Client: My target is elongation factor 1-beta from Methanothrix. The site mixes greasy side chains with acidic ones and exposed loop backbone. How can a minibinder cover the former while satisfying the latter?

Target sequence: MGDAAVRMKVMPESTDVDLEKLAEDIRKAVPSFARMHAIEQKPIAFGLKALIVVTIMDDKGGRSPDEIEEAVRKLPGVESVEVEEVGLI

Starting binder: PALARIAFRELGNRVGDPDALKALVGELKDYFEAEPDILEEREFANPRILYRRLMRAYDGGASADELVQIVRDFRASQ

Co-folded model of the target and the binder:
């Protein structure tokens, strides 16, 4: 009975995006089949920081990491969401 | 591609701060010299024009105000 850790890189639209607000919005947007594990800020370039988001979901529950991505991609201030890794735990 | 899109957007956001804009142009030079293939992607055909105008001016010693004007003129032509 395994869980999957889904790690996503969330790029904000600009350096003006409030990353703490976006992190809060992400926590609220995570679908009920998954749970928030961690959000960290990662410097990228040009003064921009990305949010590295790790969520946990049931590996065999019939749901997809894509549903988490889409929920986050719809949030204001998000330029892109990329799944960097899916790891069984 | 997302980082490049964001960088070009940041050029527009910084026209009100010429010194910050000039610093960003220098960072763009470093970035695209390290990753030249990114500008060859189709979505950057138009931004590539702006980049080359900025580089010609920047390498030629343009002032921050001159770089701001290049960005403003480009945005007006869209």
């Amino acid at each position: 009975m395994g869980d999957a850790a889904v790690r996503m890189k969330v790029m904000p639209e600009s350096t003006d995006v409030d990353l703490e607000k976006l992190a809060e919005d992400i926590r609220k947007a995570v679908p009920s089949f998954a749970r928030m594990h961690a959000i960290e800020q990662k410097p990228i370039a040009f003064g921009l920081k990305a949010l590295i988001v790790v969520t946990i979901m049931d590996d065999k529950g019939g749901r997809s990491p894509d549903e988490i991505e889409e929920a986050v991609r719809k949030l204001p201030g998000v330029e892109s969401v990329e799944v960097e890794e899916v790891g069984l735990i | 591609p997302a980082l490049a899109r964001i960088a070009f957007r940041e050029l527009g956001n910084r026209v009100g701060d010429p010194d910050a804009l000039k610093a960003l142009v220098g960072e763009l030079k470093d970035y695209f010299e390290a990753e030249p293939d990114i500008l060859e992607e189709r979505e950057f055909a138009n931004p590539r024009i702006l980049y080359r105008r900025l580089m010609r001016a920047y390498d030629g010693g343009a002032s921050a105000d001159e770089l701001v004007q290049i960005v403003r003129d480009f945005r007006a032509s869209q």

Consultant: The structures here are modeled, so every effect on binding is a prediction rather than a measurement. Initially, the binder's first helix lies against target Met11, Leu48 and the Glu13 to Thr15 loop, with arginines reaching target Glu79. Both the first and second helices touch target Phe46. Each variant is compared with the parent sequence, the best binder up to that point.

Client: With binder mutations Arg5 to Asn and Glu10 to Gln, how does binding compare?

Consultant: It is predicted to be far worse, with no reliable bound arrangement. In the parent, Arg5 forms a salt bridge with target Glu79, and Glu10 hydrogen-bonds to target Thr15. Both replacements remove a charge, and either could be responsible.

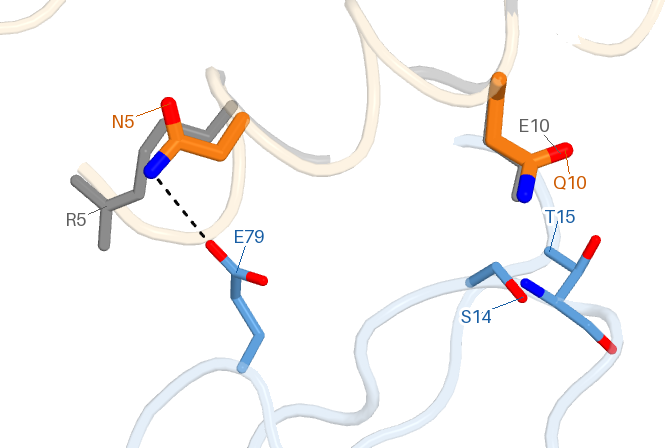
Arg5 to Asn and Glu10 to Gln near target Ser14, Thr15 and Glu79, with old side chains gray, new ones orange and target residues blue. These views use one predicted model apiece and draw its polar contacts as dashes; only those that persist from model to model count as bonds in the text.

Client: Do Arg9 to His and Glu10 to Gln make the binder stickier?

Consultant: No, the prediction is less sticky, again without a dependable placement. Arg9 normally reaches the target's Glu13 backbone and Glu79. Shorter, mostly neutral histidine may manage neither, but the change to Glu10 confounds that reading.

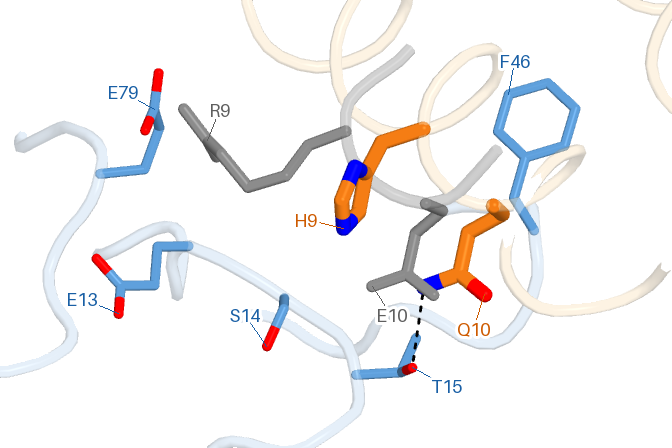
Arg9 to His and Glu10 to Gln near target Glu13, Thr15 and Glu79.

Client: What do Ala2 to His and Leu28 to Met mean for target engagement?

Consultant: Much stronger predicted engagement, so this becomes the parent sequence. Ala2 only grazes the target, whereas His2 hydrogen-bonds to the target's Pro12 backbone and rests against its Glu13 and Glu79. Met28, in the second helix, touches target Phe46 as leucine does. The new contacts point toward histidine, though this pair cannot separate the credit.

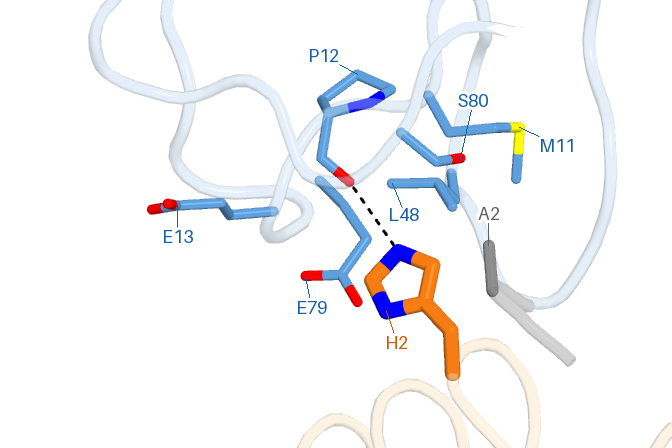
Ala2 to His beside target Pro12, Glu13 and Glu79.

Client: Do Glu27 to Asp and Glu35 to Asn damage binding?

Consultant: They do; predicted binding suffers badly. Glu27, in the second helix, lies against target Phe46 and hydrogen-bonds to its backbone. Asp27 keeps only the packing, the binder shifts, and His2 loses its bond to target Pro12. Loop position 35 makes no lasting contact either way, so I suspect aspartate's shorter reach.

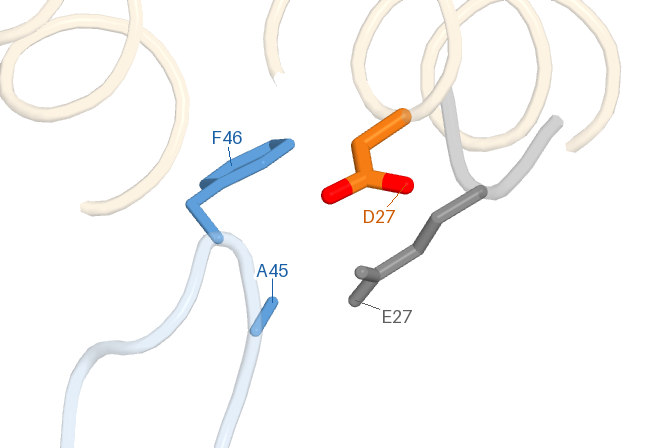
Glu27 to Asp beside target Ala45 and Phe46.

Client: Do Ala7 to Leu and Tyr31 to Trp improve recognition?

Consultant: No, computed recognition worsens greatly, and no convincing complex emerges. Both original residues touch target Phe46, from different helices. Enlarging them together may overcrowd the space for its ring.

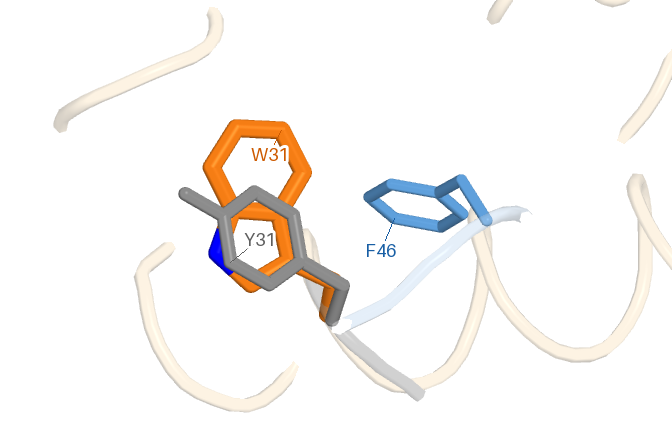
Ala7 to Leu and Tyr31 to Trp laid onto the parent's pose, with a close-up of Trp31 and target Phe46.

Client: How does binding compare after Leu3 to Phe and Leu24 to Ile?

Consultant: It is expected to be far worse. Leu3 contacts target Ile44, Ala45 and Phe46; phenylalanine keeps Ile44 but trades the others for Met11 and Leu48. Ile24 largely loses leucine's contact with target Phe46, and binder Arg14 loses its bond to that residue's backbone. The grip around Phe46 seems to loosen from several sides.

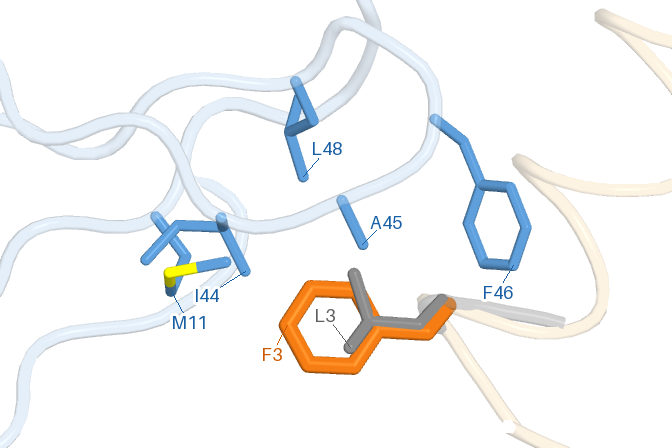
Leu3 to Phe among target Met11, Ile44, Phe46 and Leu48.

Client: Is the binder stickier with Glu10 to Tyr?

Consultant: No, it is predicted to be much less sticky, with no trustworthy pose. Glu10 packs against and hydrogen-bonds to target Thr15. A bulky, neutral ring is probably a poor substitute for a flexible carboxylate beside this polar loop.

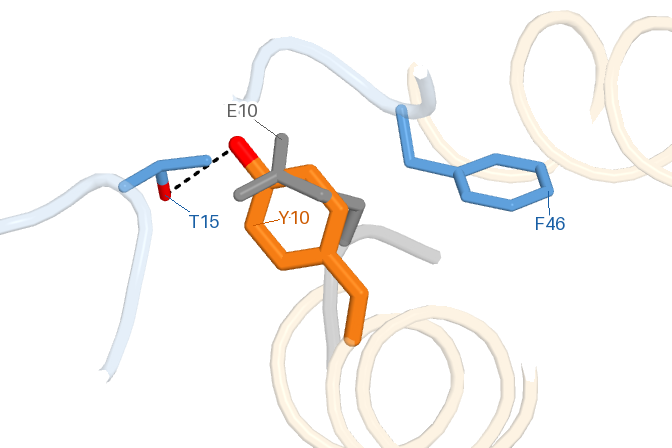
Glu10 to Tyr near target Thr15 and Phe46.

Client: What should I expect for engagement from Ile6 to Val?

Consultant: Probably stronger engagement, making this the parent sequence. Valine retains isoleucine's contact with target Leu48 and gives up Ser14. Meanwhile binder His2 gains target Met11, and binder Asn13 bonds to target Asp16, although Leu3 leaves target Phe46. Trimming one carbon may let the first helix settle more favorably.

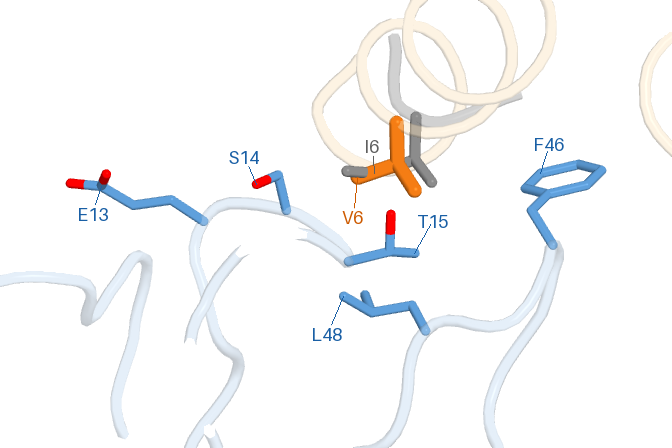
Ile6 to Val near target Ser14 and Leu48.

Client: Do Leu24 to Ala and Glu27 to Asp harm binding?

Consultant: Yes, severely in the prediction. Ala24 hardly reaches target Phe46, and Asp27 lacks the bond to its backbone. Binder Leu3 and Glu10 pick up contact with Phe46, apparently without compensating.

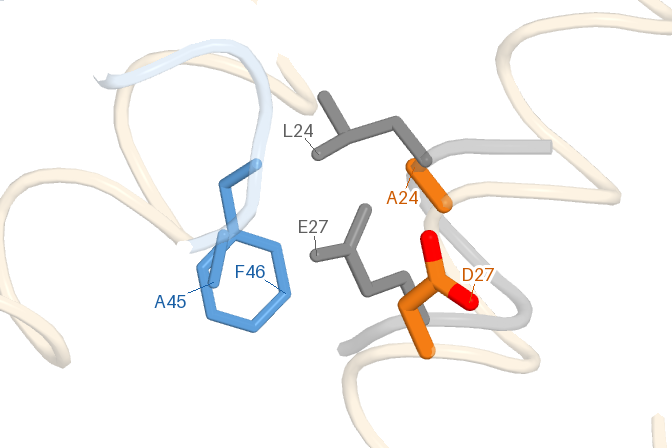
Leu24 to Ala and Glu27 to Asp near target Ala45 and Phe46.

Client: Does Glu27 to Asp alone improve recognition?

Consultant: No, predicted recognition drops sharply, so this mutation is enough by itself. The charge stays, but the bond to the target's Phe46 backbone disappears, and binder His2 exchanges its bonds to target Pro12 and Glu13 for Glu79. Side-chain length here seems to help position the whole binder.

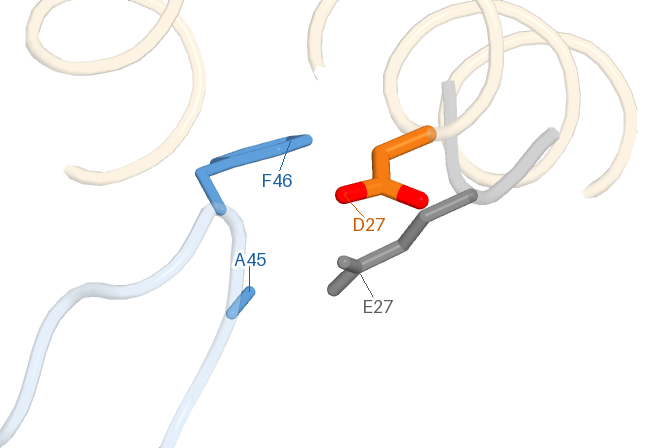
Glu27 to Asp alongside target Ala45 and Phe46.

Client: After His2 to Ala, how does binding compare with the parent's?

Consultant: It is computed to be far worse. Histidine touches target Met11 and Glu79 while bonding to the target's Pro12 and Glu13 backbone. Alanine barely reaches this patch and has no side-chain hydrogen bonding to offer. With Met28 still present, this supports a substantial role for histidine in the earlier gain.

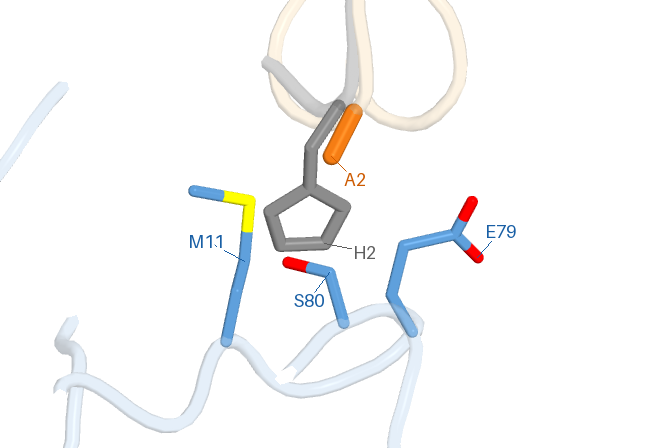
His2 to Ala near target Met11, Glu79 and Ser80, with the old binder laid onto the new pose.

Client: Does Glu27 to Val make it stickier?

Consultant: No, far less sticky, by prediction. Valine still touches target Phe46 but cannot replace glutamate's hydrogen bond to the backbone. As with aspartate, packing alone appears insufficient.

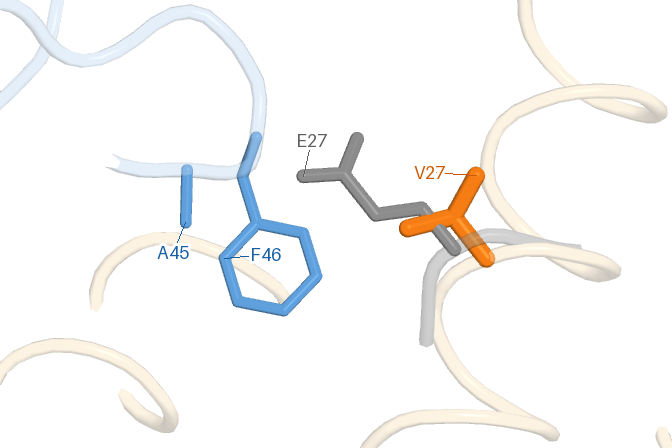
Glu27 to Val beside target Ala45 and Phe46.

Client: What does Asp37 to Glu do to engagement?

Consultant: Probably nothing appreciable, and the parent stays. Neither side chain at this third-helix position holds any steady contact with the target, and the charge is conserved.

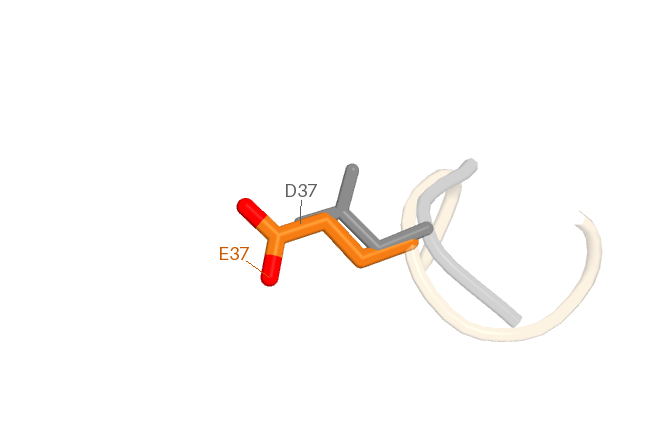
Asp37 to Glu, with no target residue close enough to draw.

Client: Do His2 to Ser and Met28 to Phe damage binding?

Consultant: They do; predicted binding suffers heavily, and the placement becomes uncertain. Serine is probably too short to reproduce histidine's bonds to the target's Pro12 and Glu13 backbone. Rigid phenylalanine might also fit against target Phe46 less readily than flexible methionine, but the effects are entangled.

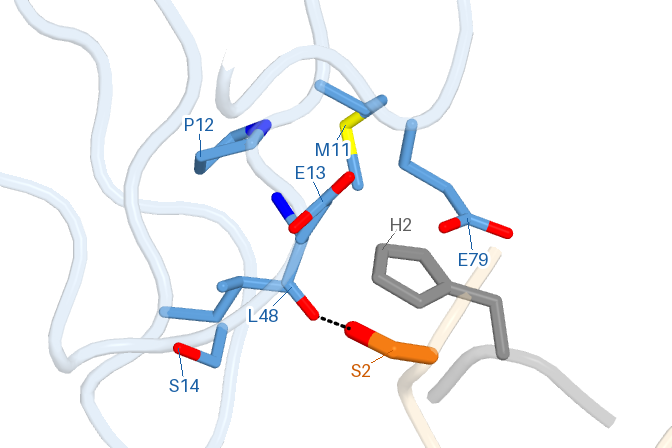
His2 to Ser near target Met11, Pro12, Glu13 and Glu79.

Client: Is recognition improved by Ala7 to Tyr and Arg9 to Asn?

Consultant: No, it is predicted to worsen greatly, with no credible pose. In this parent, Ala7 touches target Phe46 and Arg9 forms a salt bridge with target Asp16. Tyrosine may crowd the ring, while asparagine gives up both charge and reach.

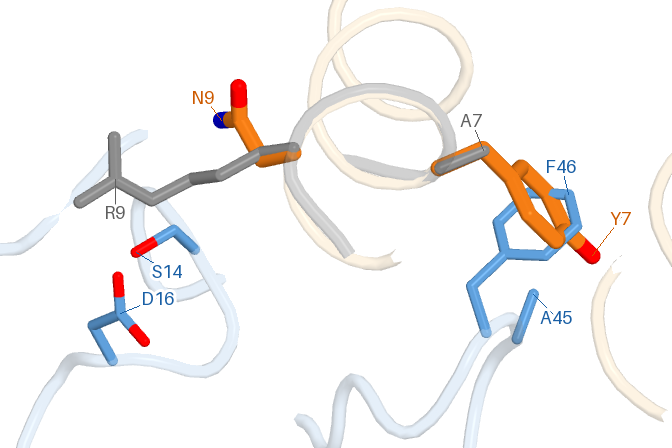
Ala7 to Tyr and Arg9 to Asn near target Asp16 and Phe46, with the variant laid onto the parent's pose.

Client: How does Arg9 to Gln compare with the parent?

Consultant: It is expected to bind comparably, and is not carried forward. The salt bridge to target Asp16 becomes a hydrogen bond, while binder Asn13 loses its own bond there. A sufficiently long neutral donor seems adequate at position 9.

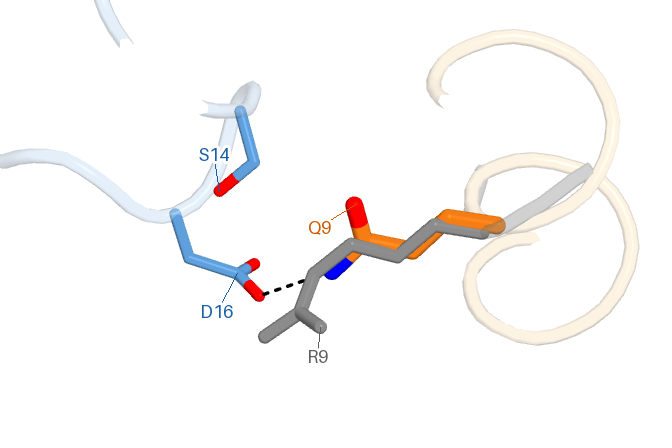
Arg9 to Gln near target Ser14 and Asp16.

Client: Does Leu24 to Val give a stickier binder?

Consultant: No, the prediction is less sticky. Like isoleucine and alanine, valine scarcely touches target Phe46, and binder Glu10 also leaves target Thr15 for Phe46. Leucine, which branches farther from the backbone, seems better shaped to reach the ring.

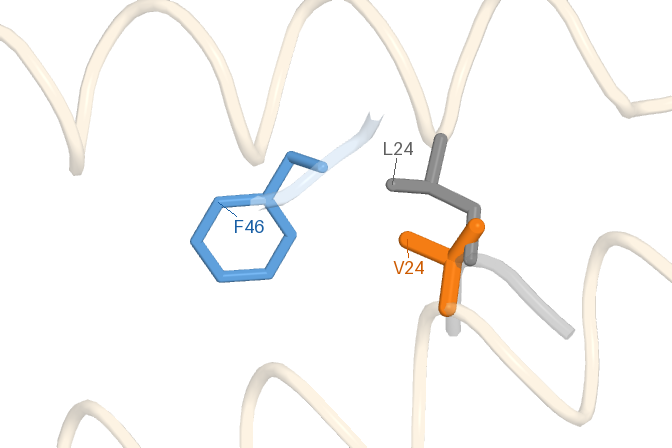
Leu24 to Val beside target Phe46.

Client: What follows for engagement from His2 to Ala and Tyr31 to Phe?

Consultant: Much weaker engagement is predicted. Ala2 again forfeits the bonds to the target's backbone, while Phe31 preserves tyrosine's contact with target Phe46. Since removing histidine is already costly alone, this says little about the tyrosine hydroxyl.

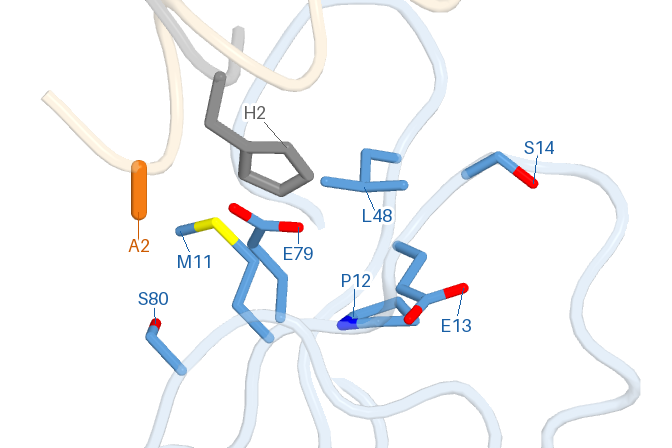
His2 to Ala near target Met11, Pro12, Glu13 and Glu79.

Client: Does Arg5 to Asn alone hurt binding?

Consultant: It does; modeled binding falls steeply. The salt bridge to target Glu79 becomes a hydrogen bond, and binder His2 also bonds to Glu79, abandoning the target's Pro12 and Glu13 backbone. Arginine's charge and length may both satisfy this acid and keep histidine in position.

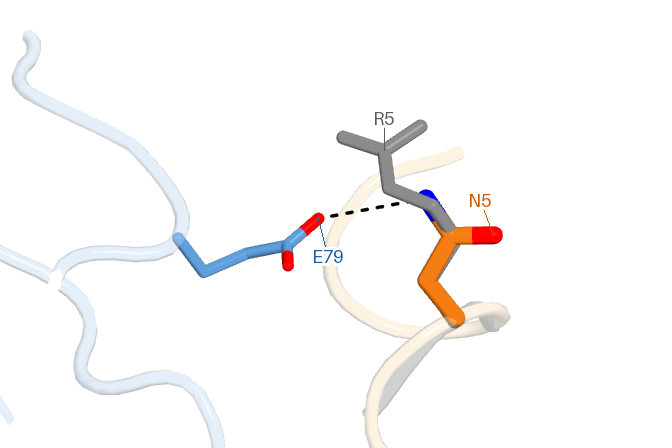
Arg5 to Asn near target Glu79, with the old binder laid onto the new pose.

Client: Which design comes out best overall?

Consultant: The one carrying Ala2 to His, Ile6 to Val and Leu28 to Met. It is predicted to bind far better than the starting binder, with a confidently modeled interface.

Final binder: PHLARVAFRELGNRVGDPDALKALVGEMKDYFEAEPDILEEREFANPRILYRRLMRAYDGGASADELVQIVRDFRASQ

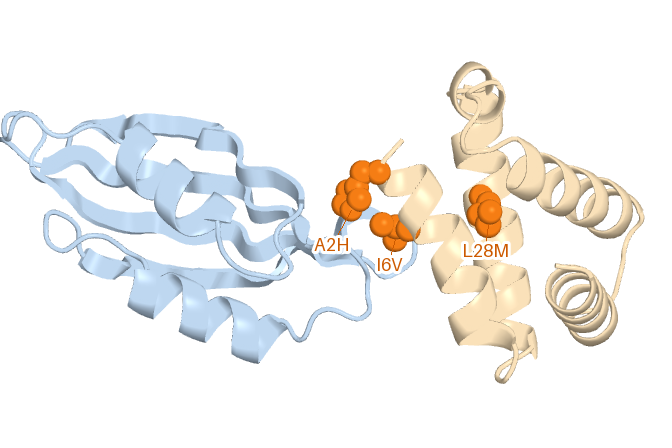
The final complex, with the target pale blue, the binder pale orange and the side chains that differ from the start as orange spheres.

Client: So what does this target want from a binder?

Consultant: The predictions favor a close-fitting enclosure for target Phe46, with polar anchors around it. Binder Ala7, Leu24, Met28 and Tyr31 contact that residue, while Arg14 and Glu27 hydrogen-bond to its backbone. Position 24 favors leucine's reach, and position 27 needs glutamate's combination of length and hydrogen bonding.

Along the binder's first helix, they favor His2 against the target's Pro12 and Glu13 backbone, positively charged Arg5 against target Glu79, and Glu10 against target Thr15. Compact Val6 suits target Leu48, and Leu3 covers target Ile44. Position 9 accepts arginine or glutamine opposite target Asp16.

Avoid shortening binder positions 2, 5, 24 and 27, or putting tyrosine at 10. Larger side chains at 3, 7, 28 and 31 also look unfavorable, though that evidence comes only from paired mutations.